The target is a LexA repressor DNA-binding domain-containing protein from Enterococcus, possibly just one domain of it. Its site spans helices and neighbouring loops, mixing aromatic and aliphatic side chains with polar and charged ones.

Target sequence: MKTANRILLCIFNYRQEHDYSPAVREICGIVGLSSSSTVHKYMNRLREQKLINYVDGKSRTTTITAKGHKLVHELLNQHKKLSL

Starting antibody Fv: VH: QVQLQESGPGLVKPSETLSLTCTVSGGSVSSSNARLGWIRQPPGKGLEWIGSIYHIVLTLYNPSLKSRVTISVDTSKNQFSLKMNSMTAADTAVYYCARREFADYDEGGELRRPTKDYWGQGTLVTVSS VL: QSALTQPPSVSGAPGQRVAISCTGSSANSGRGNIVHWYQQLPRTAPKLLIYGNSKRLSGVPDRFSGSQSGTSASLVITGLQPEDEADYFCQSFDRGLYFHVFGTGTKVTVL

Modelled complex:
Amino acid sequence: MKTANRILLCIFNYRQEHDYSPAVREICGIVGLSSSSTVHKYMNRLREQKLINYVDGKSRTTTITAKGHKLVHELLNQHKKLSL
Amino acid sequence: QVQLQESGPGLVKPSETLSLTCTVSGGSVSSSNARLGWIRQPPGKGLEWIGSIYHIVLTLYNPSLKSRVTISVDTSKNQFSLKMNSMTAADTAVYYCARREFADYDEGGELRRPTKDYWGQGTLVTVSS
Amino acid sequence: QSALTQPPSVSGAPGQRVAISCTGSSANSGRGNIVHWYQQLPRTAPKLLIYGNSKRLSGVPDRFSGSQSGTSASLVITGLQPEDEADYFCQSFDRGLYFHVFGTGTKVTVL
Repeated sequence: MKTANRILLCIFNYRQEHDYSPAVREICGIVGLSSSSTVHKYMNRLREQKLINYVDGKSRTTTITAKGHKLVHELLNQHKKLSL
Repeated sequence: QVQLQESGPGLVKPSETLSLTCTVSGGSVSSSNARLGWIRQPPGKGLEWIGSIYHIVLTLYNPSLKSRVTISVDTSKNQFSLKMNSMTAADTAVYYCARREFADYDEGGELRRPTKDYWGQGTLVTVSS
Repeated sequence: QSALTQPPSVSGAPGQRVAISCTGSSANSGRGNIVHWYQQLPRTAPKLLIYGNSKRLSGVPDRFSGSQSGTSASLVITGLQPEDEADYFCQSFDRGLYFHVFGTGTKVTVL
């Protein structure tokens, strides 16, 4: 699974678990990336693709768009097919 | 002020389909920061999550119910619905609709926007011949 | 079974401390299970008290607190009041099955 998609799913799962959005440092730990600048790069890509929104310079502001939730749905269906 | 109200039949025959609707006022069913869901509670028993829908497109269902459950949204009426096929006596319960608006926190742990949790009053659905 | 087990009942006198455990295996057994707590007064809808293990909703008295250790979470009520008599449910998200799970429920009785 592409790293950007792993980050998207991490954000979705974290929000379902905690009821609020993860900080970048928490995303790093969960997805196994060595630096927050790498996570910022992928998150900016996700935002450019209209999959997430967040406020620069403010932690825990990430939300998932309708397009983002559609991709989450597709990724979960791909996982389900692989486990069959 | 957000309010949720369940509507639908209180009595369903075995093998028939339950259809319930939740009408939301004071908040959009298409909000990107809200989870909409259906929960049920058999009389005198615990709570069981049926499923949820996020931003009109993503549905998550209880695996034990998934084969017979559909949750959908009608944005024009600001409603979301539950359809449950093949009802049996074991499905007799109070059915709740619910809306969760997620919280925001900063790095220092300071609250920017509080969580909001809204439930309908519940509607009893009895499955009986 | 992805179940969250709670004691069926606990009781205490007014002013005392009661604790409700929430124990279960999930896809993340032993690893930071995140638990939410609901209060259900008789013949009413459940009300969220605590989310994210320990965060109280606005208006929830500080005598309600939550914590988590290992595969177990706890709701503690200090200074027990007659109005705290209710059913209490924990709830978590099962990351492996992508669904929400409620605990078995605990009736709190104030003596």

Nothing was measured at the bench, so every structure and outcome here is a computed prediction. Numbering is sequential along each chain, rather than by an antibody scheme.

In the starting model, CDR-H2 lay against target F12 and the stretch from T65 to H73. CDR-H3 reached target R15, D19, Y20 and R60, while the light chain covered N13 and Q16 through Y20. Each design was built on, and compared with, the best so far, called the template.

The first design changed heavy-chain L to V at position 60 and F to K at 102, with light-chain Y to K at 51 and H to Q at 100. The leucine had rested on target F12, the phenylalanine on R15 and D19, and the tyrosine on D19, while the histidine grazed Q16. It underperformed in silico. The valine left target F12, heavy-chain K102 put a positive charge beside target R15, and light-chain K55 lost target Y20. Lost packing and charge repulsion may both have contributed.

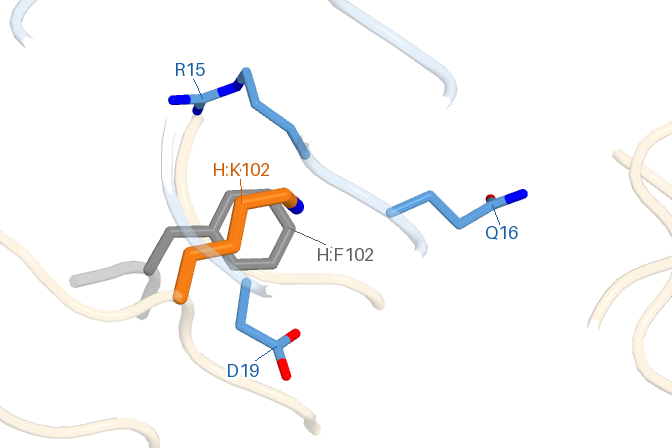
Heavy-chain F to K at position 102, with the old side chain gray, the new one orange, and target R15, Q16 and D19 blue. These views use one predicted model apiece and draw its polar contacts as dashes; only those that persist from model to model count as bonds in the text.

Next came heavy-chain A to N at position 103 and E to D at 107, with light-chain G to D at 52 and Y to D at 98. The alanine had shared a backbone hydrogen bond with target D19, the glutamate touched S59, and the glycine brushed H18. The tyrosine had hydrogen-bonded to target N13 and packed against it and L76. Predicted affinity fell sharply. No reliable binding mode emerged, but trading that ring for a short acid is a plausible cause.

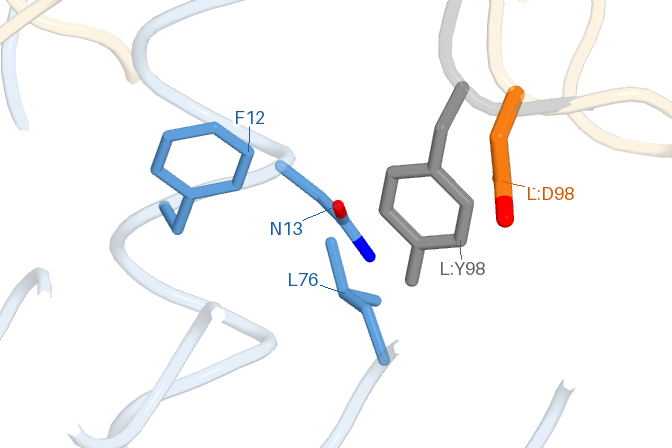
Light-chain Y to D at position 98, overlaid on the template's pose near target F12, N13 and L76.

In CDR-H2, heavy-chain Y to E at position 54 was paired with V to M at 57. The tyrosine had lain against target F12, Q16 and H69, hydrogen-bonding to Q16, and the valine against H69 and K70. Predicted affinity held about level. The glutamate hydrogen-bonded to target Q16 and H69, and the methionine met A66 and K70. New polar contacts, including a salt bridge from heavy-chain R35 to target D19, may have offset the missing ring. The template stayed.

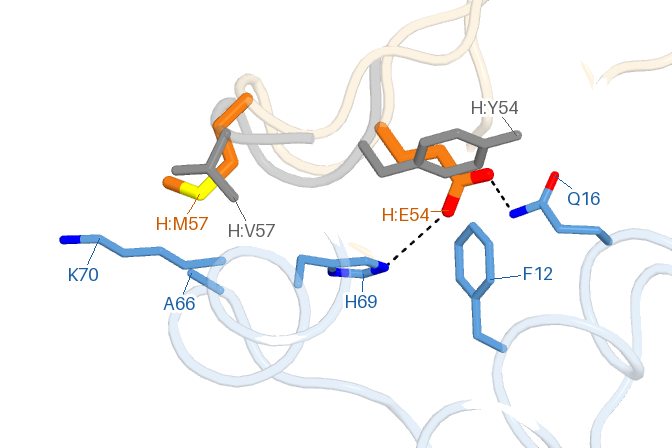
Heavy-chain Y to E at position 54 and V to M at 57, with target F12, Q16, A66, H69 and K70.

Another design combined heavy-chain D to R at position 104 and R to G at 112 with light-chain I to D at 34 and Y to F at 51. The heavy-chain pair had only skimmed the target's K58 to T61 loop, whereas the isoleucine sat on E17 and H18 and the tyrosine on D19. The modelled interface deteriorated badly. The antibody shifted, and heavy-chain N33 and F102 lost target R15. Light-chain D34 hydrogen-bonded to target H18, but an acid so near E17 and D19 may have been unfavorable.

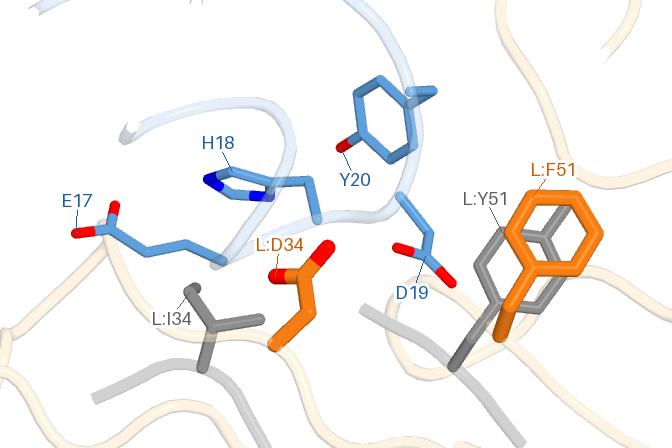
Light-chain I to D at position 34 and Y to F at 51, beside target E17, H18, D19 and Y20.

Within CDR-H3, heavy-chain F to G at position 102 accompanied Y to F at 105. The old rings had covered target R15 and D19, and Y20 and R60, respectively. The design performed much like the template in silico and was not kept. The glycine scarcely reached target R15, the new phenylalanine lay on T61, and heavy-chain E110 gained a salt bridge to target K58. The loop seemed able to trade one set of contacts for another.

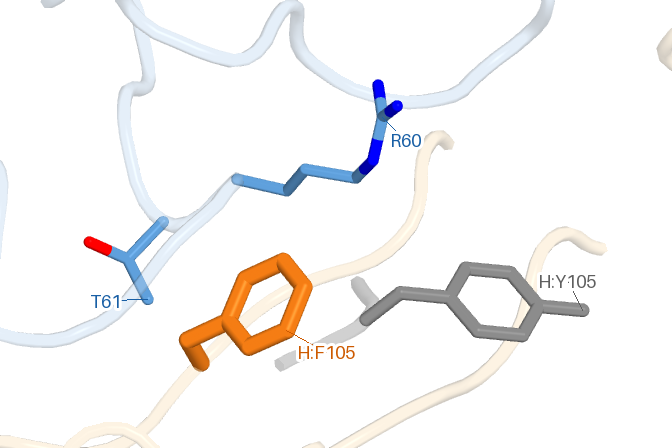
Heavy-chain Y to F at position 105 near target R60 and T61, with the old binder overlaid on the new pose.

CDR-L3 then received light-chain F to L at position 93 and Y to W at 98. The phenylalanine had pressed against target Q16 and E17, and the tyrosine against N13 and L76. This pair was expected to hurt severely. The model could not place the antibody with confidence. Leucine lacks the flat ring, and tryptophan is bulkier and has no hydroxyl for target N13, so either could have spoiled the fit.

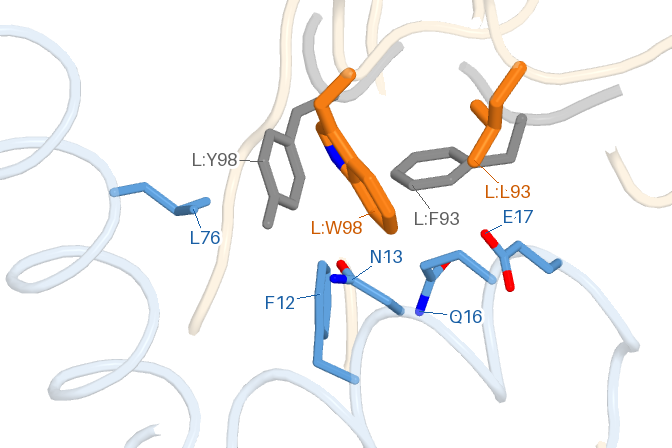
Light-chain Y to W at position 98 and F to L at 93, overlaid on the template's pose with target F12, N13, Q16, E17 and L76.

Heavy-chain N to W at position 33 was tried with light-chain Y to R at 51. The asparagine had hydrogen-bonded to target R15, and the tyrosine had lain on D19. Predicted affinity fell. The tryptophan met target T63 instead, and the arginine touched D19 without forming a salt bridge. As with lysine at this position, light-chain K55 lost target Y20, hinting that a nearby positive charge unsettled it.

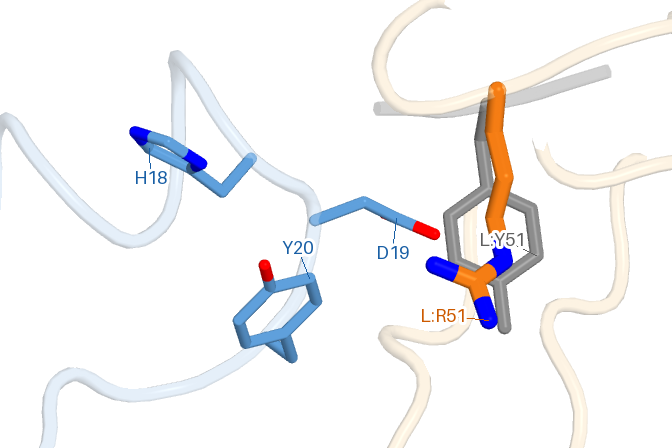
Light-chain Y to R at position 51, beside target H18, D19 and Y20.

The following design made light-chain N to Q at position 28 and G to I at 96. Neither original residue had any consistent contact with the target. It outperformed the template in silico and replaced it. The new side chains made no lasting contact either, but light-chain R31 gained packing on target I30, and light-chain H36 on target H18. The effect was presumably indirect, perhaps through loop shape.

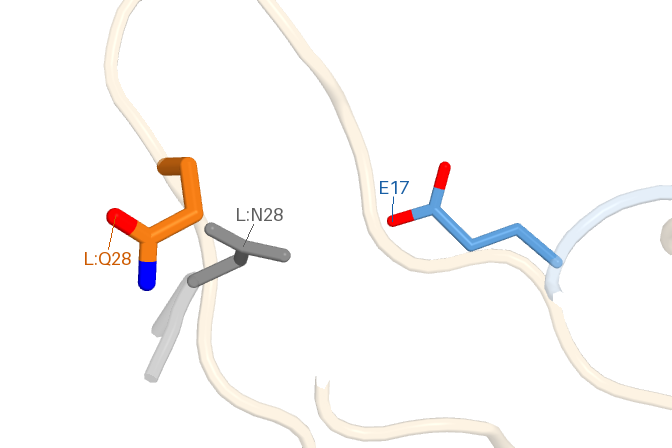
Light-chain N to Q at position 28, shown with target E17.

To this template were added heavy-chain H to D at position 55 and D to E at 104, with light-chain I to V at 34 and R to N at 95. The histidine had rested on target A66 and H69, the aspartate had no stable contact, and the isoleucine lay on E17 and H18. The arginine had touched target N13 and formed a salt bridge with E17. The modelled interface improved, and this became the template. Heavy-chain D55 hydrogen-bonded to target H69 and the A66 backbone, light-chain V34 kept the isoleucine's contacts, and light-chain N95 hydrogen-bonded to target E17. Short polar groups may suit these spots, though no single mutation can be credited.

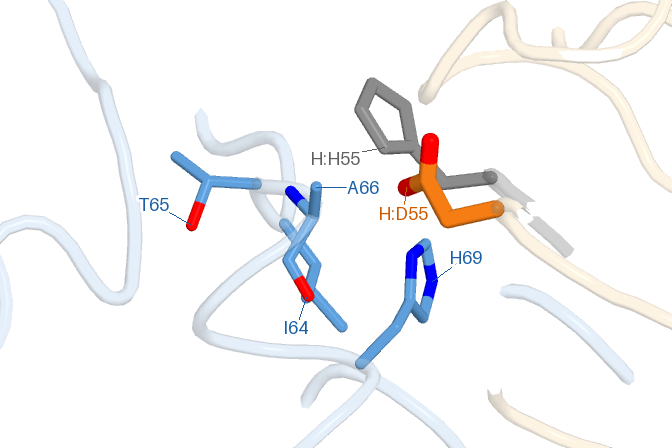
Heavy-chain H to D at position 55, with target I64, T65, A66 and H69.

Heavy-chain R to Y at position 35 and R to Q at 100 followed. The former arginine had hydrogen-bonded to target Q16, and the latter had a salt bridge to D19. Predicted affinity dropped steeply. The antibody adopted a different pose, with both new residues at the target's C-terminus, between H79 and L84. Removing both positive charges near target D19 probably cost it an anchor.

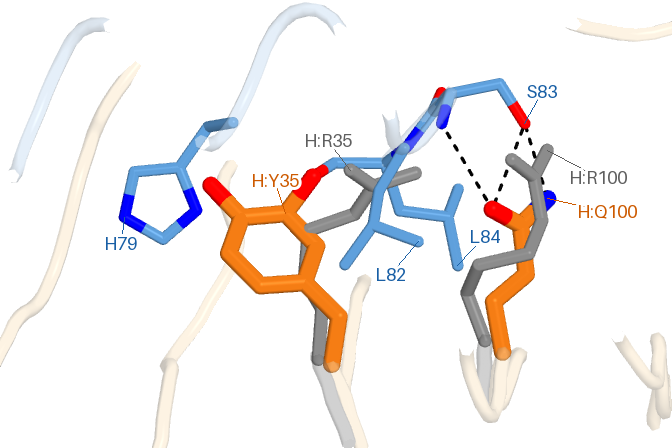
Heavy-chain R to Q at position 100 and R to Y at 35 near target H79, L82, S83 and L84, with the old binder overlaid on the new pose.

A further design carried heavy-chain Y to L at position 54 and F to W at 102, plus light-chain F to Q at 93 and H to S at 100. All the original side chains but heavy-chain F102, which lay on target R15 and D19, had touched target Q16, the histidine only lightly. It underperformed drastically in silico. No trustworthy pose remained to explain this, although light-chain F93 had again been replaced in a design that lost its footing.

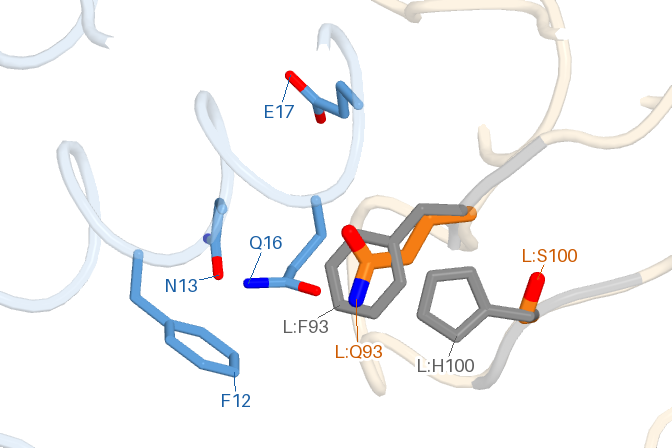
Light-chain F to Q at position 93 and H to S at 100, overlaid on the template's pose with target F12, N13, Q16 and E17.

Heavy-chain R to H at position 35 was then coupled with light-chain Y to F at 51. The arginine had bonded to target Q16, and the tyrosine now spanned D19 and Y20. The modelled interface was about as good as before, and the template stood. The histidine only grazed target Q16, while the phenylalanine kept Y20. Both substitutions being tolerated here suggests that the earlier large losses owed more to other changes, such as removing heavy-chain R100.

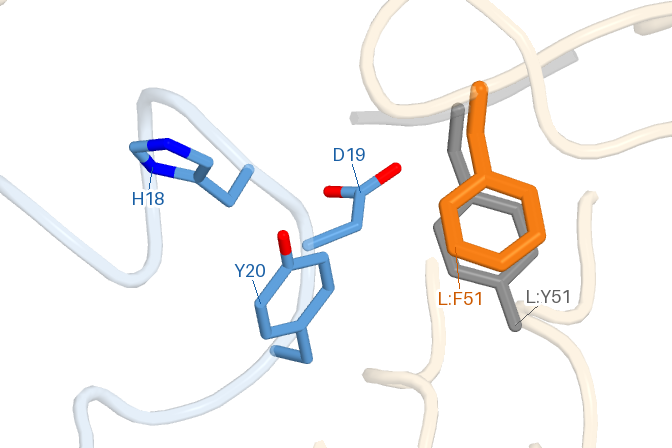
Light-chain Y to F at position 51, near target H18, D19 and Y20.

Heavy-chain L to R at position 58 came with A to K at 103. The leucine had nestled among target F12, H69, V72 and H73, and the alanine's backbone had bonded to D19. The mutations were expected to hurt greatly. The pose became uncertain, plausibly because a charge was forced into a largely hydrophobic patch, though the lysine could also have disturbed CDR-H3.

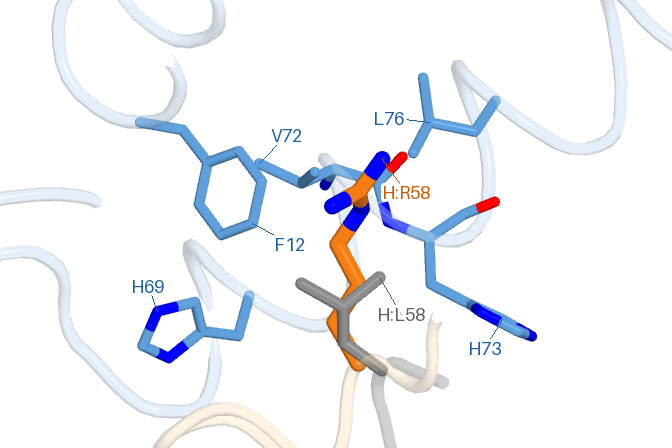
Heavy-chain L to R at position 58, overlaid on the template's pose among target F12, H69, V72, H73 and L76.

Heavy-chain D to S at position 55 was combined with light-chain H to Q at 100. The aspartate had bonded to target H69 and the A66 backbone, and the histidine had brushed Q16. Predicted affinity was essentially unchanged, so the template remained. Serine lost the backbone bond but kept the one to target H69, suggesting that the negative charge was dispensable.

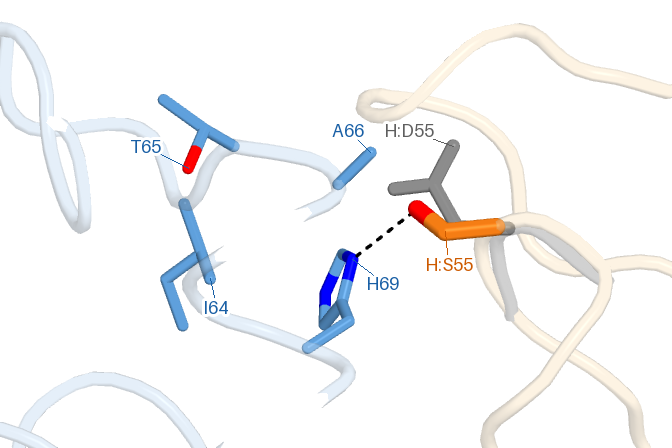
Heavy-chain D to S at position 55, beside target I64, T65, A66 and H69.

Heavy-chain R to Q at position 35 and F to L at 102 joined light-chain V to A at 34 and K to T at 55. In order, the old residues had contacted target Q16, R15 and D19, E17 and H18, and Y20. The design roughly matched the template in silico without displacing it. Glutamine and leucine preserved their predecessors' contacts, alanine kept only target H18, and threonine lost Y20, apparently at little cost.

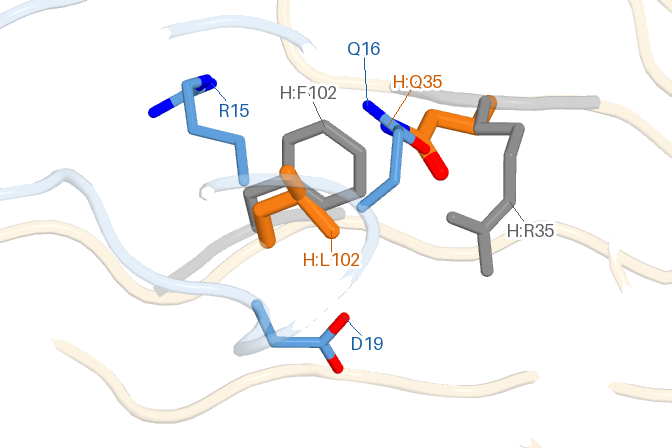
Heavy-chain F to L at position 102 and R to Q at 35, with target R15, Q16 and D19.

The best design overall was the ninth, which far outperformed the starting antibody in silico and had a confidently modelled interface. It carried heavy-chain D55 and E104 with light-chain Q28, V34, N95 and I96.

Final sequence: VH: QVQLQESGPGLVKPSETLSLTCTVSGGSVSSSNARLGWIRQPPGKGLEWIGSIYDIVLTLYNPSLKSRVTISVDTSKNQFSLKMNSMTAADTAVYYCARREFAEYDEGGELRRPTKDYWGQGTLVTVSS VL: QSALTQPPSVSGAPGQRVAISCTGSSAQSGRGNVVHWYQQLPRTAPKLLIYGNSKRLSGVPDRFSGSQSGTSASLVITGLQPEDEADYFCQSFDNILYFHVFGTGTKVTVL

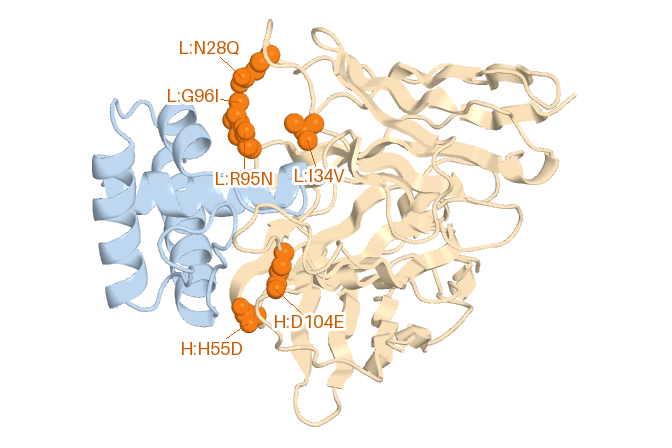
The final complex, with the target pale blue, the binder pale orange, and side chains that differ from the start as orange spheres.

Because mutations always came in groups, the lessons are inferences. The predictions favor a hydrophobic heavy-chain L58 against target F12, H69, V72 and H73, and a positive heavy-chain R100 at target D19, with a small A103 supplying a backbone bond. They also favor light-chain F93 over target Q16 and E17, and light-chain Y98 at target N13 and L76. Short hydrogen-bonding side chains appear to suit heavy-chain 55, facing target H69, and light-chain 95, facing target E17. An uncharged ring fits light-chain 51, and a small aliphatic residue fits light-chain 34. Heavy-chain 35 and 102 look more forgiving.

The models argue against charge at heavy-chain 58, lysine beside target R15, a basic residue at light-chain 51, an acid at light-chain 34, and replacing the CDR-L3 rings at light-chain 93 and 98.